# Designing a minibinder against a Corynebacterium YbjN domain

A tyrosine sits in a loop near the C-terminus of our target, a YbjN domain-containing protein from Corynebacterium, and the starting 78-residue minibinder lays a helix against its ring. All structures and binding effects here come from computation, not measurement.

Target sequence: MENDDIAEVTLERIEEILLTEGIECVQEGRVLRTGYSNSAIALTIDNDRLVCDSLWRGQVALSDGAGLMHALNQWNQNQIAPTLRFFEQEGSHLVVSAYRQANVSEGLSHDQLGAFVLSCLETIDAAFSYVEQQFPELVTWRYQS

Starting binder: MSERERRLEELIRFMREVLGDYLSDSQLDYLEAIIREEFSDEDMAELEERLADAAAGGEDPRRAAKKIEIWVNRHDLQ

Structure prediction before any mutation:
């Protein structure tokens, strides 16, 4: 049976791809989770879209918002993906997210799906490395058990 | 120092040697904390095997390091 036929995109197919690549992940309901030490990554399927969304662990002071906006806009102007965004969390600080999506209404072959998902992980890694280079003072978080 | 503590210190040193060119000190510090706080003896043995495999080659070393990072971080995936 050929693995490269176009087929419906499901989280189960994505999980199989990641585990075959040796990449740990956990499916929890309708969300597939993985992540680096500095970021959480979630993959979901919303009707016709495969969405990869990631949160950087760093917390940015509200007063640093202008500098953060400049750095993220610089990334977004120079890179096709992921899109970097920031949000205020509970009035206390700003958080950085990375976002990618693909239309999957017509399905994807195994190779197409794998290429997209692995590219998501790789480009998110690059994007948050860029953020950490811009804000090295914020790379000081500690593991809390 | 107990035998387990000695083995843990040796394992952390090995991790930092194998992954050090591919992860920042902050990323390594975070992984070290997970290992010290959460790893069972079985987890330590698995990490040692994964590090040895990465050191032996056969895969792009940056990619191998990132997979180990993800695996250690699996405690936070839920």
């Amino acid at each position: 049976m050929e693995n490269d036929d176009i087929a419906e995109v499901t989280l189960e197919r994505i999980e199989e791809i990641l585990l075959t690549e040796g990449i740990e992940c956990v499916q929890e309901g309708r969300v597939l989770r993985t992540g680096y030490s500095n970021s959480a990554i979630a993959l979901t399927i919303d009707n016709d879209r495969l969405v990869c969304d990631s949160l950087w662990r760093g917390q940015v002071a509200l007063s640093d918002g202008a500098g953060l906006m400049h750095a993220l806009n610089q990334w977004n102007q120079n890179q096709i993906a992921p899109t970097l965004r920031f949000f205020e969390q509970e009035g206390s600080h700003l958080v950085v997210s990375a976002y990618r999506q693909a239309n999957v209404s017509e399905g994807l072959s195994h190779d197409q799906l794998g290429a997209f998902v692995l590219s998501c992980l790789e480009t998110i890694d690059a994007a948050f490395s860029y953020v950490e280079q811009q804000f090295p003072e914020l790379v000081t978080w500690r593991y809390q058990s | 120092m107990s035998e387990r503590e000695r083995r843990l210190e040796e394992l952390i040193r090995f991790m930092r040697e194998v992954l050090g060119d591919y992860l920042s000190d902050s990323q390594l510090d975070y992984l070290e904390a997970i290992i010290r706080e959460e790893f069972s003896d079985e987890d330590m043995a698995e990490l040692e095997e994964r590090l040895a495999d990465a050191a032996a080659g056969g895969e792009d070393p940056r990619r191998a390091a990132k997979k180990i990072e993800i695996w250690v971080n699996r405690h936070d995936l839920q």

That tyrosine is target Tyr143, met by binder helix 2. Binder helix 4 and the tail cover target Glu21 to Val26 and Thr34 to Ser37, and reach target Asp125. Every change is made in the binder, and each mutant is compared with the baseline, the best design so far.

## Ile70Ser/Leu77Tyr

What happens with a small polar residue in helix 4 and a ring in the tail?

Result: The mutant scores below the baseline. Binder Ser70 hydrogen-bonds to target Thr34 and Gly35 but gives up isoleucine's contact with target Ile23 and Glu24. Binder Tyr77 covers more of the target's strands than leucine does, so the lost nonpolar bulk at 70 may be the cost.

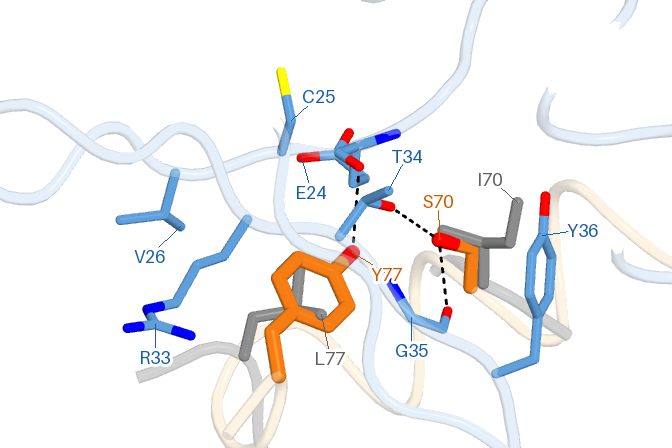
Ile70Ser/Leu77Tyr beside target Glu24 to Val26 and Arg33 to Tyr36, with old side chains gray, new ones orange and target residues blue. Only one of the repeated predictions is pictured each time, with dashes for its possible hydrogen bonds; the discussion ignores those that don't recur across predictions.

## Lys66Phe/Lys67Glu

Can a ring and an acid replace two lysines in helix 4?

Result: Predicted affinity is far lower, and no reliable pose emerges. In the baseline, binder Lys66 forms a salt bridge with target Asp125, and binder Lys67 hydrogen-bonds to the backbone of target Glu21. Removing positive charge probably suits this acidic surface poorly.

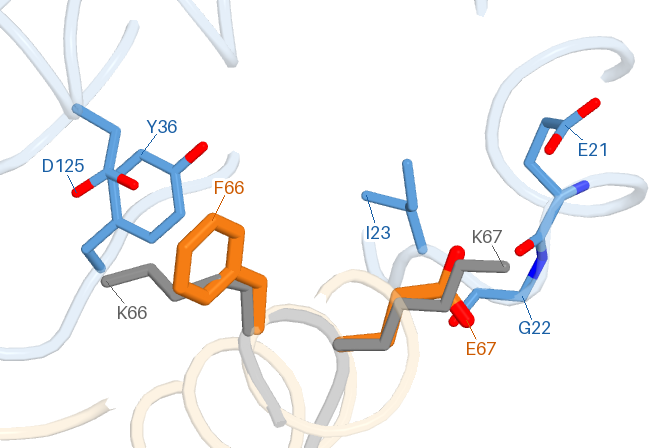
Lys66Phe/Lys67Glu laid onto the earlier pose, near target Glu21, Ile23, Tyr36 and Asp125.

## Tyr30His/Glu69Asn

What about smaller side chains in helices 2 and 4?

Result: This mutant is far inferior by the score, with its placement uncertain. Binder Tyr30 normally spans target Ser37, Arg57 and Trp141 to Tyr143, while binder Glu69 hydrogen-bonds to target Ser37. The shorter replacements may fall short of these partners.

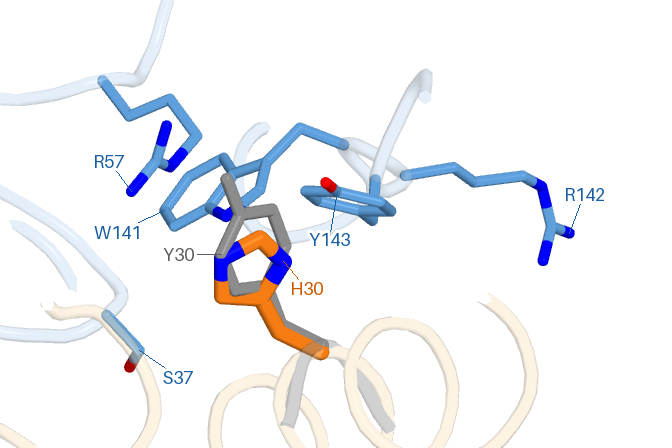
Tyr30His laid onto the earlier pose, among target Ser37, Arg57 and Trp141 to Tyr143.

## Ile34Trp/Glu37Val

How does a bulky ring fare in helix 2, with a valine one turn along?

Result: It is predicted to bind worse. Binder Trp34 still meets target Tyr143, but Val37 loses the glutamate's contact there. Binder Tyr30 also leaves target Arg57 and Arg142, perhaps displaced by the tryptophan.

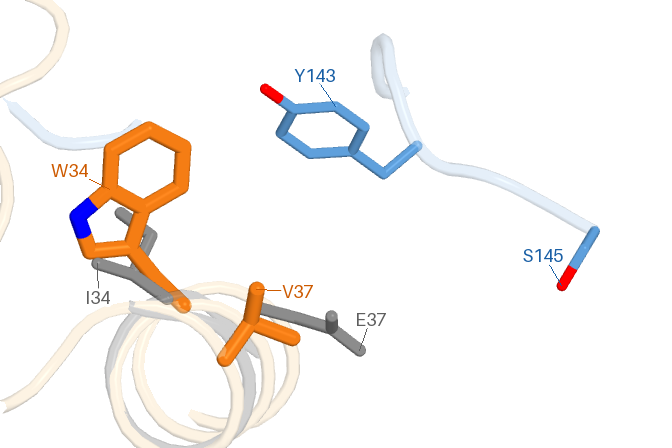
Ile34Trp/Glu37Val beside target Tyr143 and Ser145.

## Ile34Leu/Arg62Lys

Do two conservative swaps matter?

Result: The mutant scores about level with the baseline, which stays. Binder Leu34 keeps the contact with target Tyr143. In helix 4, Lys62 only grazes target Asp125, suggesting that the arginine's salt bridge is dispensable.

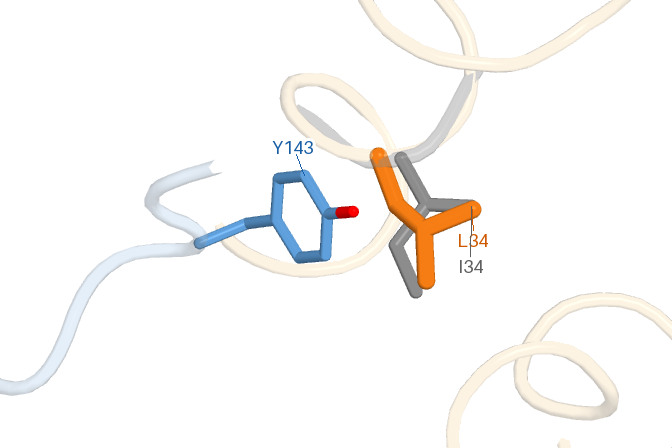
Ile34Leu beside target Tyr143.

## Lys67Ser/Leu77Asn

What if helix 4 and the tail each take a short polar residue?

Result: The mutant scores far below the baseline and cannot be placed reliably. Binder Ser67 probably lacks lysine's reach to target Glu21, and Asn77 removes a nonpolar group from target Cys25, Val26 and Thr34.

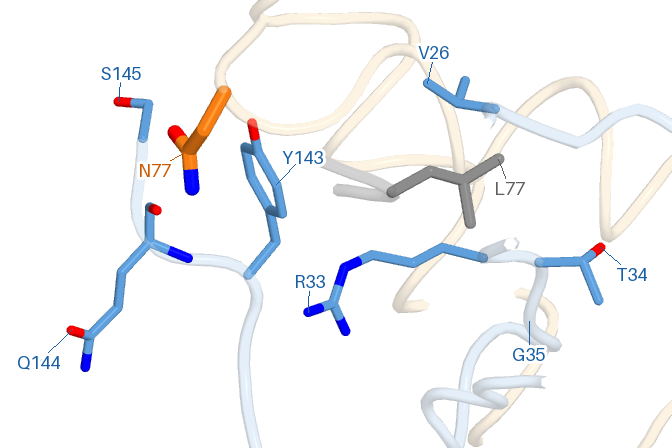
Lys67Ser/Leu77Asn laid onto the earlier pose, showing Leu77Asn with target Val26, Arg33 to Gly35 and Tyr143 to Ser145.

## Glu37His/Lys66Arg

Can histidine stand in for glutamate, and arginine for lysine?

Result: It is predicted to bind far worse, with no dependable pose. The original binder Glu37 touches target Tyr143, and Lys66 lies along target Tyr36 while pairing with target Asp125. Arginine keeps the charge, so these contacts do not readily explain the drop.

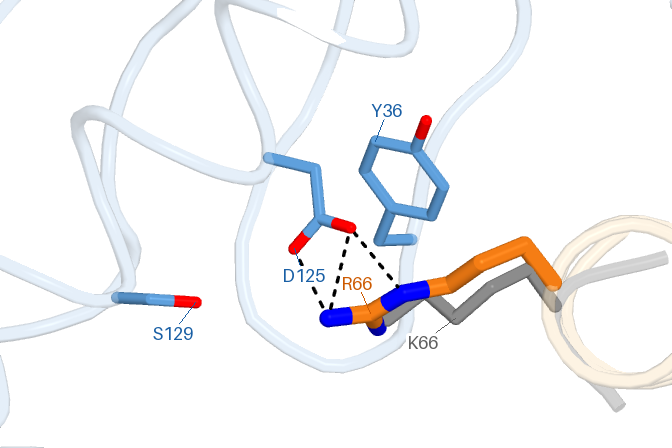
Lys66Arg near target Tyr36, Asp125 and Ser129.

## Glu38His/Ile70Val

What follows from a histidine in helix 2 and one carbon fewer in helix 4?

Result: Predicted affinity is much lower, and the pose is unresolved. Binder Glu38 accepts a hydrogen bond from target Tyr143 in the baseline, while Ile70 rests against target Ile23, Glu24 and Tyr36. Either contact could be weakened.

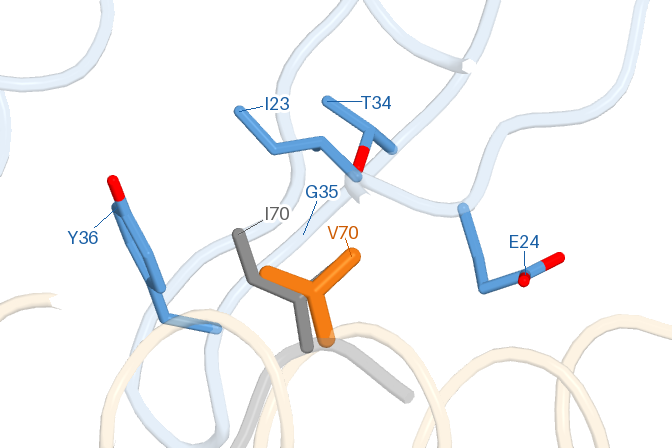
Ile70Val among target Ile23, Glu24 and Thr34 to Tyr36.

## Tyr30Arg/Arg62Gln

Suppose helix 2 gains a positive charge and helix 4 loses one?

Result: The mutant is inferior by the score. Binder Arg30 keeps target Ser37 and Trp141 but loses Arg142 and Tyr143, and it sits near target Arg57, where repulsion is likely. Binder Gln62 makes no lasting contact.

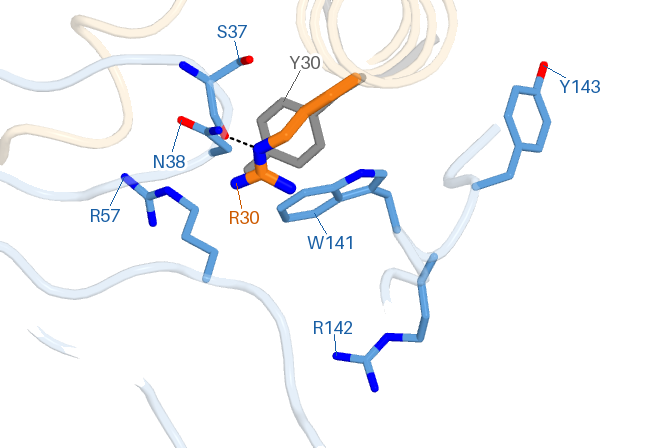
Tyr30Arg among target Ser37, Asn38, Arg57 and Trp141 to Tyr143.

## Tyr30Trp/Lys67Ile

How do a larger ring and a nonpolar replacement for lysine behave?

Result: The mutant scores below the baseline. The pose shifts, taking binder Trp30 to target Gly65, Ala66 and Met69, while binder Ile67 finds no steady partner. Together, the changes seem to undermine the original arrangement.

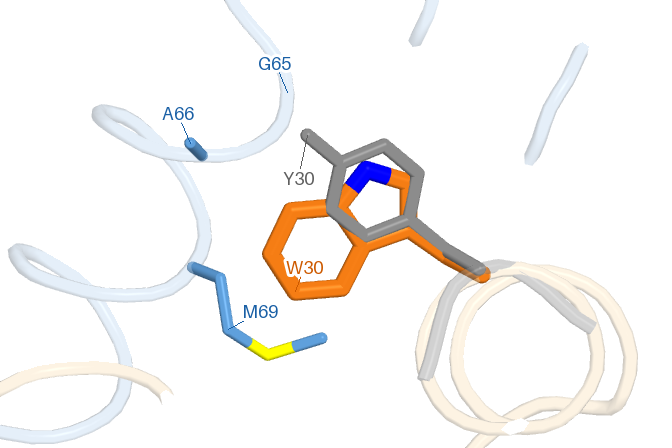
Tyr30Trp beside target Gly65, Ala66 and Met69, with the old binder laid onto the new pose.

## Tyr30Ser/Leu77Val

What if both helix 2 and the tail lose bulk?

Result: Predicted binding is far worse, and no convincing pose is found. Binder Ser30 is probably too small to span target Ser37 to Tyr143 as tyrosine does, and Val77 offers target Cys25 and Val26 less surface.

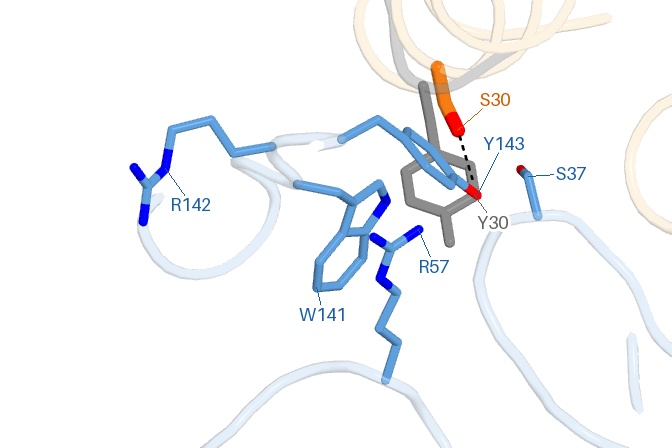
Tyr30Ser among target Ser37, Arg57 and Trp141 to Tyr143.

## Ala33Gly/Ile34Val

What does trimming two neighbors in helix 2 do?

Result: The mutant scores above the baseline and replaces it, carrying both changes forward. Binder Val34 keeps contact with target Tyr143, which Gly33 only brushes. Elsewhere, binder Arg63 pairs with target Glu122, and binder Ser26 leaves target Val139. Smaller side chains may let the binder settle differently.

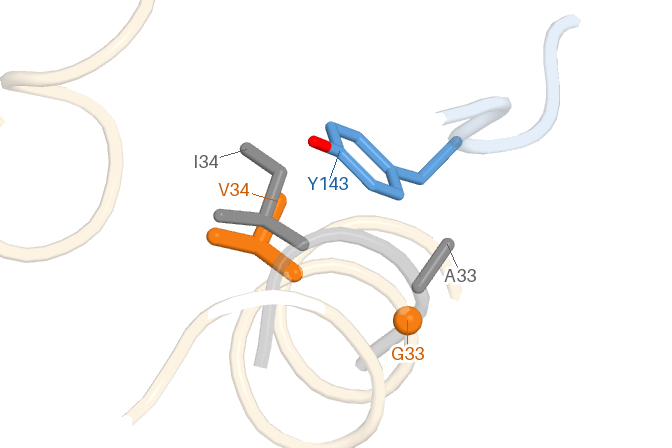
Ala33Gly/Ile34Val beside target Tyr143.

## Gln27Arg/Glu69Ile

How about adding a charge in helix 2 and making an acid in helix 4 nonpolar?

Result: Predicted affinity is far lower, with no trustworthy pose. Binder Gln27 only skims target Ser37 and Asn38 in the baseline. Glu69 hydrogen-bonds to the side chain and backbone of target Ser37, which an isoleucine side chain cannot do.

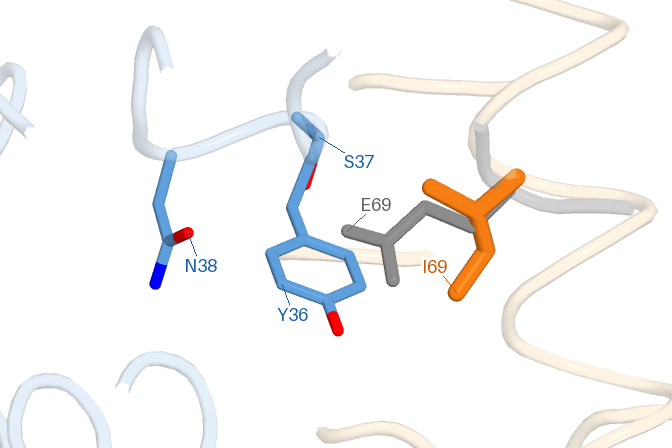
Glu69Ile laid onto the earlier pose, near target Tyr36 to Asn38.

## Trp71Phe/Leu77Phe

What happens with phenylalanine in both helix 4 and the tail?

Result: The mutant is superior by the score, and both changes enter the baseline. Binder Phe71 touches target Glu24, as tryptophan does. Binder Phe77 keeps leucine's contacts and adds target Arg33 and Gly35, a plausible source of the gain. Tyrosine covers the same patch in the earlier mutant, whose loss may therefore stem from Ile70Ser.

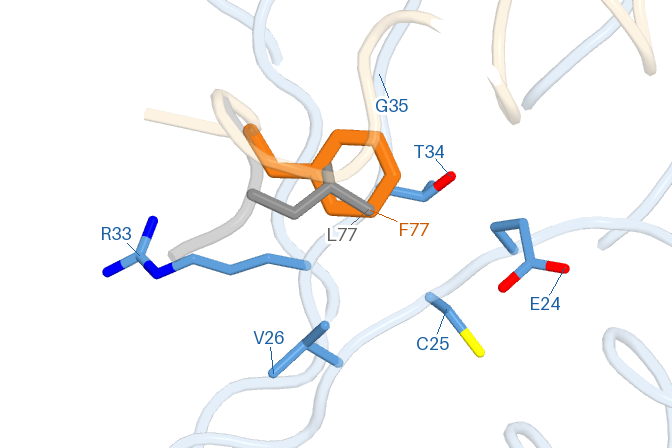
Leu77Phe against target Glu24 to Val26 and Arg33 to Gly35.

## Gln27Arg/Gln78Asn

What if that arginine is paired with a shorter terminal residue?

Result: It is predicted to bind better, and both changes are kept. Binder Arg27 engages target Ser37 and forms a salt bridge with target Asp125, which binder Arg62 releases. Where glutamine makes only glancing contact, binder Asn78 hydrogen-bonds to target Arg33 and, through its backbone, Arg57. Binder His75 also gains a hydrogen bond to target Tyr143. Since Arg27 is tolerated here, Glu69Ile is the likelier cause of the earlier drop.

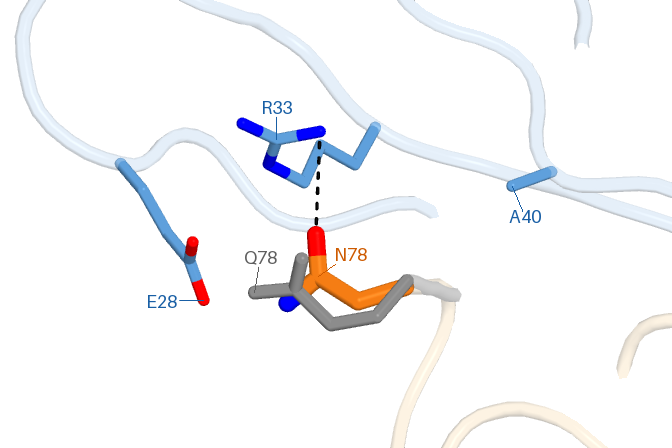
Gln78Asn near target Glu28, Arg33 and Ala40.

## Ser26Gln/Lys67Gln

How does glutamine serve in helices 2 and 4?

Result: The mutant scores far below the baseline. Binder Gln26 makes fuller contact with target Val139. Binder Gln67 keeps the hydrogen bond to target Glu21 but loses contact with target Ile23, along with the positive charge. That hydrogen bond alone appears insufficient.

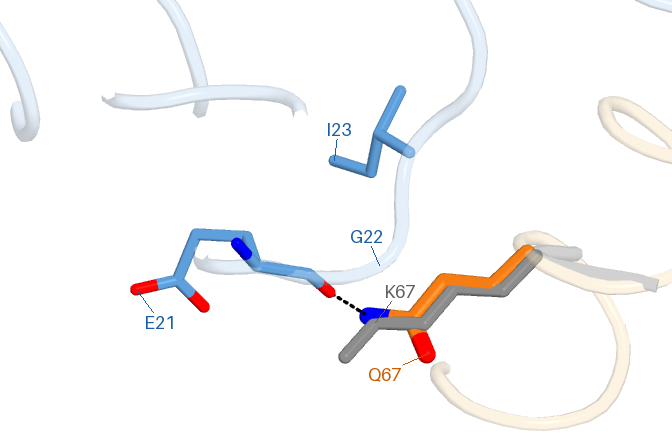
Lys67Gln beside target Glu21 to Ile23.

## What this target wants

The best design carries Gln27Arg/Ala33Gly/Ile34Val/Trp71Phe/Leu77Phe/Gln78Asn. It scores far above the start, and its interface is predicted with confidence.

Final binder: MSERERRLEELIRFMREVLGDYLSDSRLDYLEGVIREEFSDEDMAELEERLADAAAGGEDPRRAAKKIEIFVNRHDFN

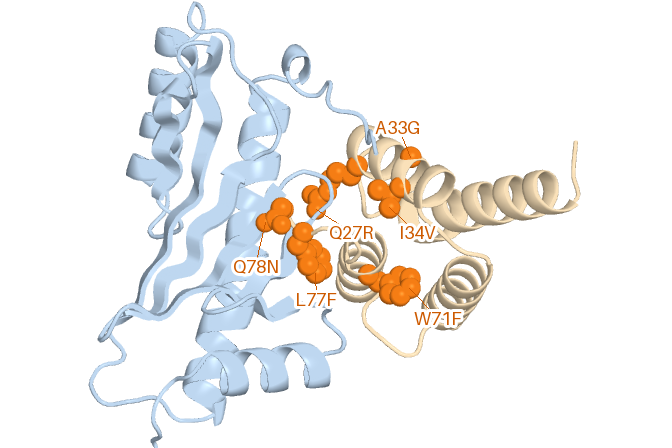
The final complex, with the target pale blue, the binder pale orange and side chains that differ from the start as orange spheres.

Changes come in pairs, so individual preferences remain inferences. Around target Tyr143, the predictions favor binder Tyr30, a compact nonpolar residue at 34, and glutamates at 37 and 38. Toward the acidic target Glu21 and Asp125, they favor binder Arg27, Lys66 and Lys67. Target Ser37 suits binder Glu69 as a hydrogen-bond partner, and target Ile23 and Tyr36 suit the nonpolar bulk of binder Ile70. Over the target's strands, the favored set is phenylalanine at binder 71 and 77, with a polar Asn78 facing target Arg33.

The predictions argue against replacing binder Tyr30, Lys66, Lys67 or Glu69, against shrinking Ile70 or the side chain at 77, and against putting a bulky ring at 34.